Scientist: A glutamine near the end of the target's last helix is touched by both chains of our antibody Fv. The target is a putative pterin-4-alpha-carbinolamine dehydratase from a Candidatus Woesearchaeota archaeon.

Its sequence is: MMEHLSIKEIHDRLAELEGWEMHGSEIVKDFEFEDSKKAIEFANKVAEEAERQHHHPSINIRYNKVMITLTTHDANGLTYMDFKLARVIEQLV

The starting design is: VH: QVQLVQSGAEVKKPGASVKVSCKASGYTITKHEINWMRQAPGQGLEWMGWIALGFDDATYADKFQGRVTFTLDTSISTAYMELSRLRSDDTAVYYCARLYASAYYEYFDYWGQGTLVTVSS VL: DVVMTQSPLSLPVTLGQPASISCRSSQSLLAGKGYTLLHWYLQKPGQSPQLLIYLASKRASGVPDRFSGSGSGTDFTLKISRVEAEDVGVYYCMQTFGVSYTFGQGTKLEIK

Colleague: That glutamine is target Q91, numbering sequentially along each chain rather than by an antibody scheme. All the complexes are models, and the binding outcomes are predictions drawn from them.

Scientist: Light-chain F97 rests on target L92, and light-chain S100 grazes target R52. Will F to I at position 97, with S to E at position 100, let the binder engage more strongly?

Colleague: No, far less strongly in the prediction, so we keep the starting design. The variant has no reliable placement on the target, which leaves no new contacts to read. Isoleucine may not cover the leucine as the ring does, but the added charge could also matter.

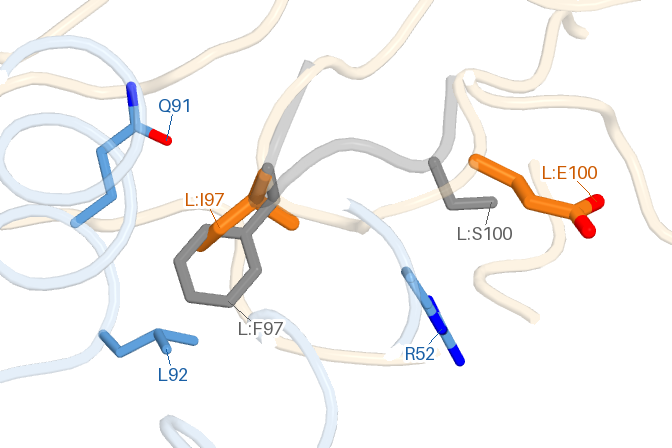
Light-chain F to I at position 97 and S to E at position 100 near target R52, Q91 and L92, with old side chains gray, new ones orange and target residues blue. Dashes in these pictures mark polar contacts in a single prediction; some don't hold up in repeat predictions, and the text doesn't count them.

Scientist: Heavy-chain T59 brushes target R52 and Q53, while light-chain L37 lies against target Q91. Is T to P at position 59, with L to F at position 37, worth synthesizing for tighter binding?

Colleague: No, it is predicted to bind far worse, and its docking is uncertain. Proline could distort the strand beside CDR-H2, or the larger ring could crowd the glutamine.

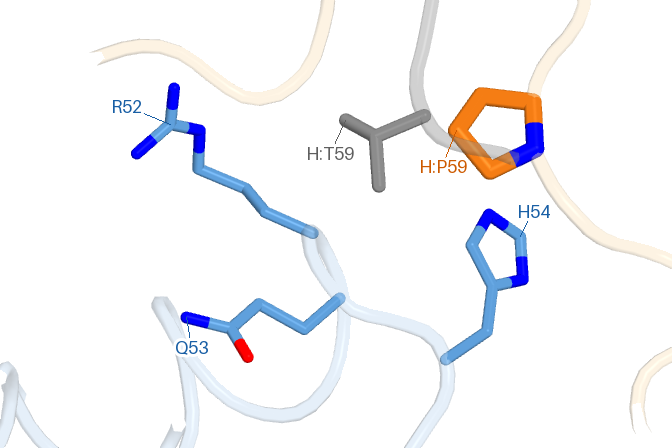
Heavy-chain T to P at position 59, near target R52, Q53 and H54.

Scientist: Light-chain K33 forms a salt bridge with target E18, though it also sits near the like charge of target K29. Would you expect K to S at position 33 to help, together with light-chain L to E at position 37, beside target Q91?

Colleague: No, it should greatly hinder engagement, and the model finds no dependable fit. Serine cannot keep the salt bridge, and glutamate may put a charge where nonpolar packing suits better.

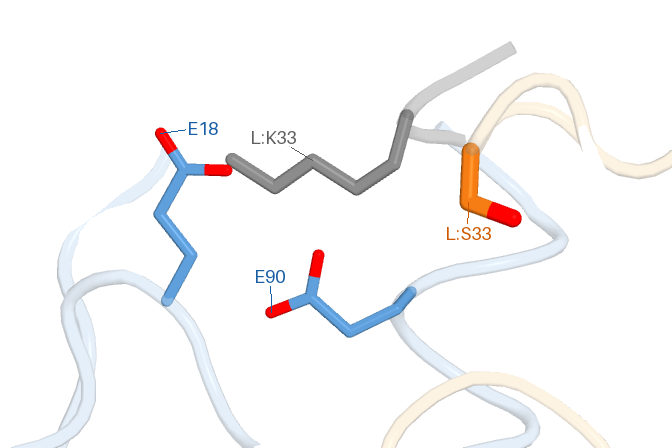
Light-chain K to S at position 33, near target E18 and E90.

Scientist: Heavy-chain A103 nestles against target E16 and L17. Would A to D at position 103 be a step backward, along with light-chain K to N at position 33, the partner of target E18?

Colleague: Yes, predicted binding worsens sharply, with no clear arrangement of the complex. Adding a negative charge and removing a positive one plausibly both suit this acidic stretch poorly.

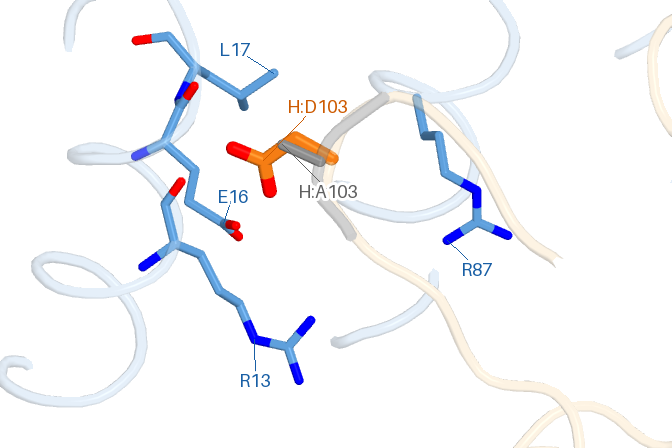
Heavy-chain A to D at position 103, near target R13, E16, L17 and R87.

Scientist: Heavy-chain F55 leans on target M2. Might you tell me if F to I at position 55 makes a weaker binder, when paired with light-chain L to I at position 37, against target Q91?

Colleague: Yes, a weaker binder by prediction. Heavy-chain I55 reaches target M2 and M81, but light-chain I37 only skims target Q91. Heavy-chain E33 also loses its salt bridge to target R87, and heavy-chain E106 its hydrogen bond to target Q91. Branching closer to the backbone may loosen the fit around the glutamine.

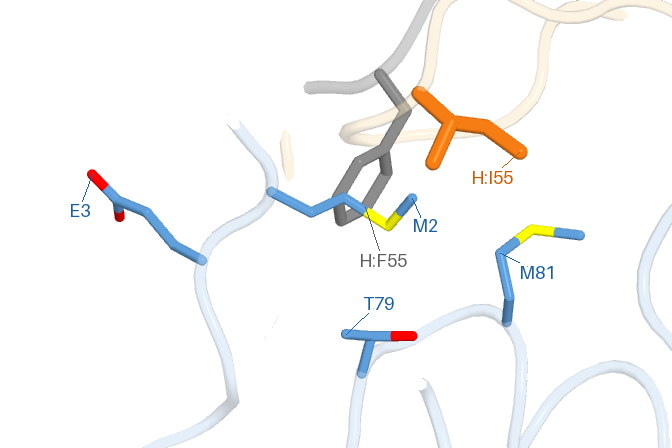
Heavy-chain F to I at position 55, near target M2, E3, T79 and M81.

Scientist: Heavy-chain L53 contacts target Y80. Heavy-chain Y104 lies across target L17 and E90, hydrogen bonds to the backbone of target E18, and uses its own backbone to bond to target Q91. Determine whether binding rises after L to V at position 53 and Y to K at position 104.

Colleague: No, computed binding falls steeply, and no trustworthy complex emerges. Lysine lacks the broad ring that seems to suit this patch, and valine may fall short of the target's tyrosine.

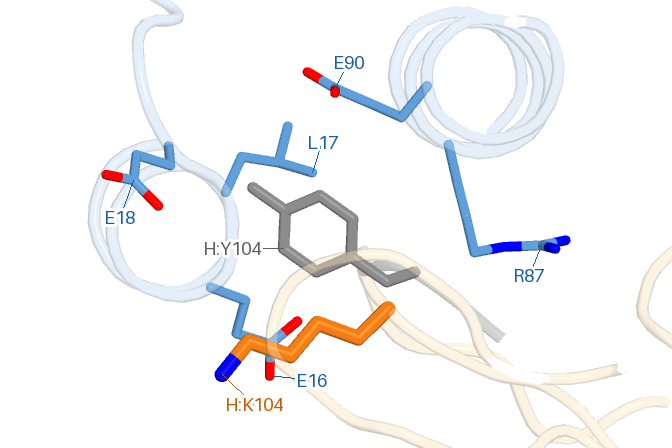
Heavy-chain Y to K at position 104, near target L17, E18 and E90.

Scientist: Heavy-chain D57 lightly meets target Q53, H54 and M81, and light-chain V99 sits against target R52 and Q53. Will D to Y at position 57 and V to P at position 99 strengthen engagement?

Colleague: No, it is predicted to be much weaker, with the binder's position unresolved. Proline might bend CDR-L3 away from its contacts, or tyrosine might be too bulky. The starting design is still the best design so far.

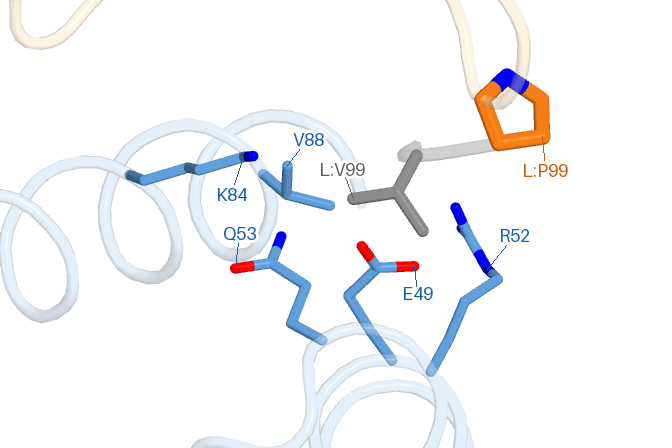
Light-chain V to P at position 99, near target R52, Q53 and V88.

Scientist: Heavy-chain A52 has no consistent contact with the target. Is A to I at position 52 worth synthesizing if I want tighter binding?

Colleague: Yes, likely worth it: predicted binding improves, and this becomes the best design so far. Heavy-chain I52 now presses against target Y80, while heavy-chain L53 gives up that contact. The change is made alone, so it earns the credit, probably because the larger nonpolar side chain fills space beside the ring.

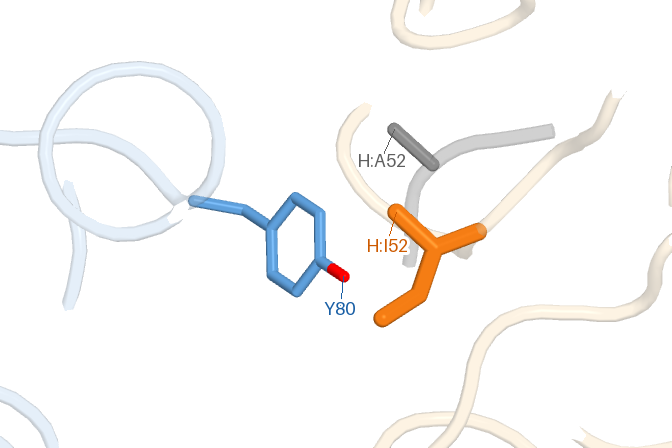
Heavy-chain A to I at position 52, beside target Y80.

Scientist: In that design, heavy-chain E33 touches and hydrogen bonds to target Y80 and forms salt bridges with target K84 and R87. Heavy-chain D57 grazes target M81. Would you expect E to D at position 33 and D to I at position 57 to help?

Colleague: No, they should hinder engagement severely, and the modelled placement is unreliable. Aspartate keeps the charge but may be too short for that network, although the isoleucine could share the blame.

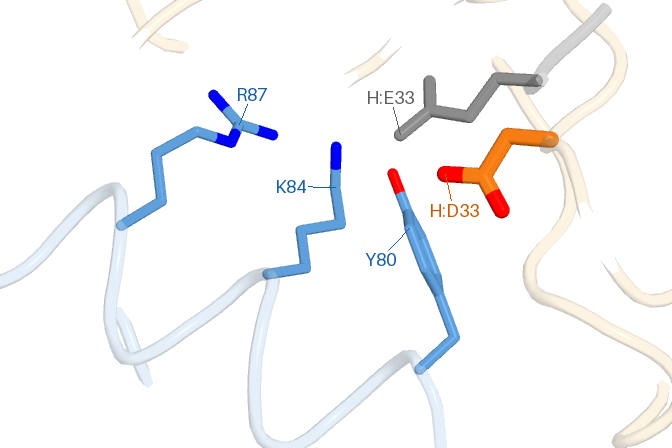
Heavy-chain E to D at position 33, near target Y80, K84 and R87.

Scientist: Light-chain L37 and F97 both now rest against target Q91. Would L to Q at position 37 and F to I at position 97 be a step backward?

Colleague: Yes, expected binding worsens greatly, without a convincing fit. Making one neighbor polar and shrinking the other may undo the snug wall around the target's glutamine.

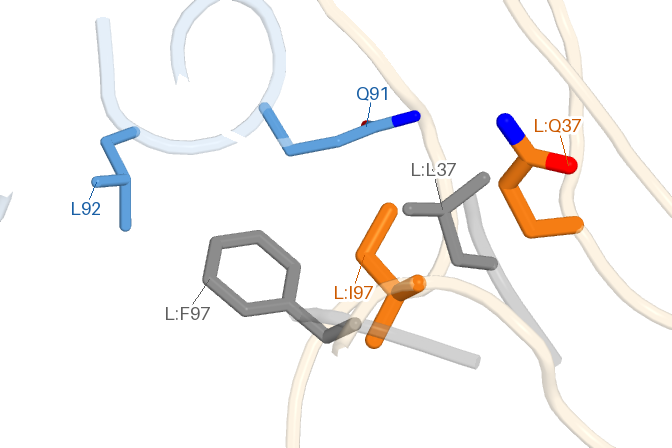
Light-chain L to Q at position 37 and F to I at position 97, near target Q91 and L92.

Scientist: Heavy-chain A101 just reaches target R87, and the backbone of light-chain G98 hydrogen bonds to target Q91. I wonder whether A to Y at position 101 and G to Y at position 98 make a weaker binder.

Colleague: Yes, a much weaker one in the model, which cannot place it with any certainty. There may be no room for a ring at one or both of these small residues.

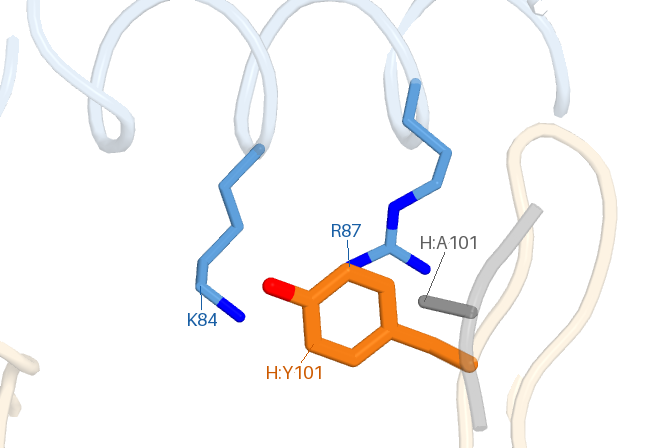
Heavy-chain A to Y at position 101, near target K84 and R87.

Scientist: Heavy-chain E33 pairs with target K84 and R87, and light-chain K33 with target E18. Determine whether binding rises after heavy-chain E to I at position 33 and light-chain K to S at position 33.

Colleague: No, predicted binding falls a long way, and the docking is doubtful. Losing charge pairing on both chains is a likely reason, though their shares cannot be separated.

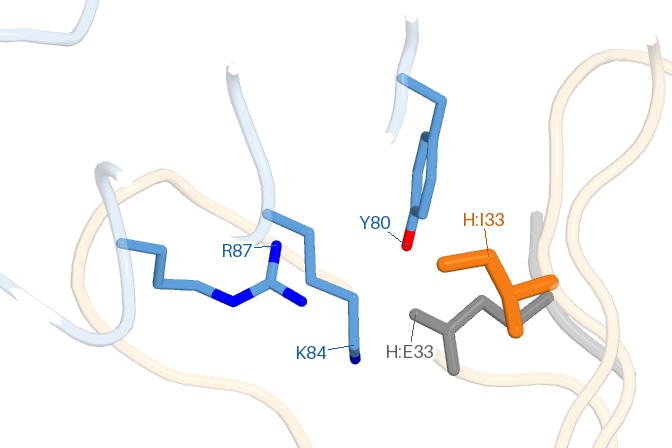
Heavy-chain E to I at position 33, near target Y80, K84 and R87.

Scientist: Heavy-chain S102 skims target E16 and R87, while light-chain V99 contacts target R52, Q53 and V88. Will S to T at position 102 and V to Y at position 99 let the binder engage more strongly?

Colleague: Yes, more strongly by prediction, so both changes join the best design so far. Heavy-chain T102 keeps the same faint contacts. Light-chain Y99 lies against target R52 alone, and light-chain G98 loses its hydrogen bond to target Q91. An aromatic face can suit arginine, but these contacts do not really explain the gain.

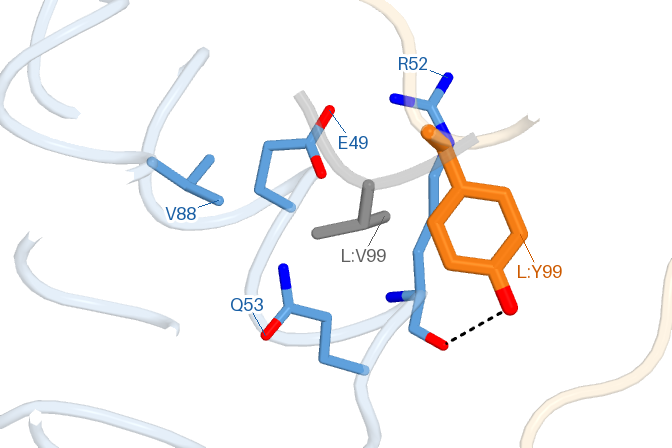
Light-chain V to Y at position 99, near target E49, R52, Q53 and V88.

Scientist: Heavy-chain I52 covers target Y80, and light-chain G32 bonds backbone to backbone with target Q91. Is I to T at position 52, with G to Y at position 32, worth synthesizing?

Colleague: No, it is expected to bind far worse, and no credible complex is found. Threonine offers less nonpolar surface, and the loop may need glycine to approach so closely.

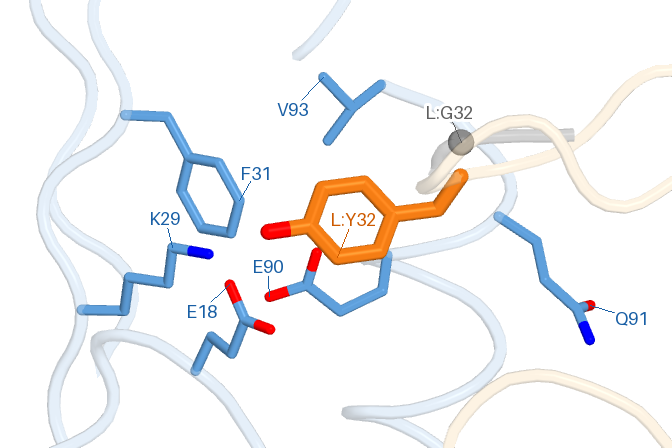
Light-chain G to Y at position 32, near target E90, Q91 and V93.

Scientist: Heavy-chain Y104 still engages target L17, E18, E90 and Q91, whereas heavy-chain Y105 only brushes target R87 and Q91. Would you expect Y to R at position 104 and Y to D at position 105 to help?

Colleague: No, they should hinder engagement badly, and the model settles on no clear fit. Replacing both rings with charges probably costs packing and may reshape CDR-H3.

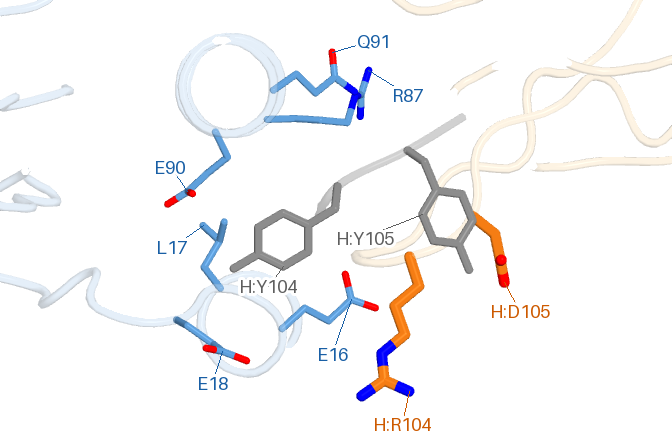
Heavy-chain Y to R at position 104 and Y to D at position 105, near target L17, E18, R87, E90 and Q91.

Scientist: Take that same heavy-chain Y104, bonded to the backbone of target E18, and light-chain Y99, against target R52. Would Y to F at position 104 and Y to P at position 99 be a step backward?

Colleague: Yes, modelled binding is far worse, and the new contacts cannot be trusted. Phenylalanine lacks the hydroxyl for that bond. However, the other variant with proline at light-chain position 99 also fares badly, so the hydroxyl's importance stays open.

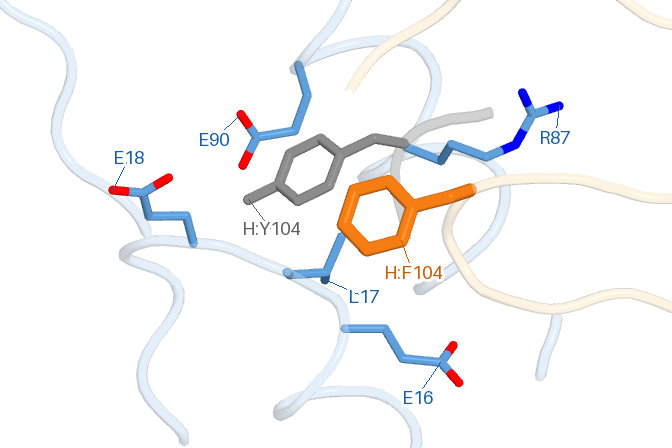
Heavy-chain Y to F at position 104, near target L17, E18 and E90.

Scientist: Heavy-chain I52 sits on target Y80, and heavy-chain F55 now touches target M2, T79 and M81. Might I to Y at position 52 and F to G at position 55 make a weaker binder?

Colleague: Not weaker; it is predicted to be stronger, in fact, and both changes are kept. Heavy-chain Y52 stays against target Y80 and adds hydrogen bonds to target E9 and R13, while heavy-chain G55 makes no lasting contact. Heavy-chain D57 settles against target M81 and light-chain F97 against target L92, but heavy-chain K31 loses its salt bridge to target E9. Tyrosine's polar tip may supply the gain, with glycine perhaps making room.

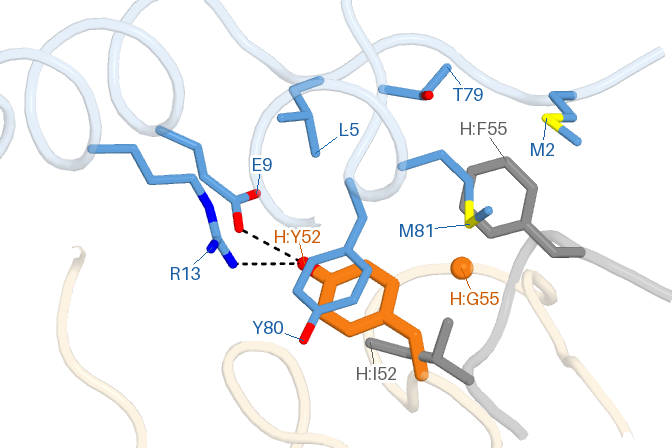
Heavy-chain I to Y at position 52 and F to G at position 55, near target M2, E9, R13, Y80 and M81.

Scientist: Which design comes out best overall?

Colleague: That last variant, carrying heavy-chain Y52, G55 and T102 and light-chain Y99. It is predicted to bind far better than the start, with a confidently modelled interface.

Its sequence is: VH: QVQLVQSGAEVKKPGASVKVSCKASGYTITKHEINWMRQAPGQGLEWMGWIYLGGDDATYADKFQGRVTFTLDTSISTAYMELSRLRSDDTAVYYCARLYATAYYEYFDYWGQGTLVTVSS VL: DVVMTQSPLSLPVTLGQPASISCRSSQSLLAGKGYTLLHWYLQKPGQSPQLLIYLASKRASGVPDRFSGSGSGTDFTLKISRVEAEDVGVYYCMQTFGYSYTFGQGTKLEIK

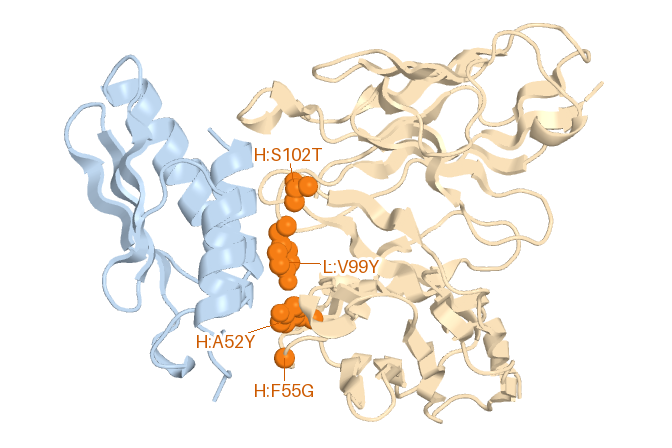
The whole final complex, with the target pale blue, the binder pale orange and side chains that differ from the start as orange spheres.

Scientist: So what does this target want from a binder?

Colleague: The predictions favor enclosing target Q91, with nonpolar packing from light-chain A31, L37 and F97, backbone hydrogen bonds from light-chain G32 and G98, and a hydrogen bond from heavy-chain E106. They also favor matched charges: heavy-chain E33 and E106 opposite target K84 and R87, and light-chain K33 opposite target E18.

Tyrosines suit the surrounding patches. Heavy-chain Y104 covers target L17 and E90 beside the small heavy-chain A103, and light-chain Y99 meets target R52 and Q53. Heavy-chain position 52 does best with enough bulk to reach target Y80, and tyrosine there also reaches target E9 and R13.

Most changes come in pairs, so individual blame is tentative. Still, the predictions argue against removing or shortening the charged partners, replacing light-chain L37 or F97, enlarging the contact glycines, putting charges at heavy-chain positions 103 to 105, and placing proline at heavy-chain position 59 or light-chain position 99.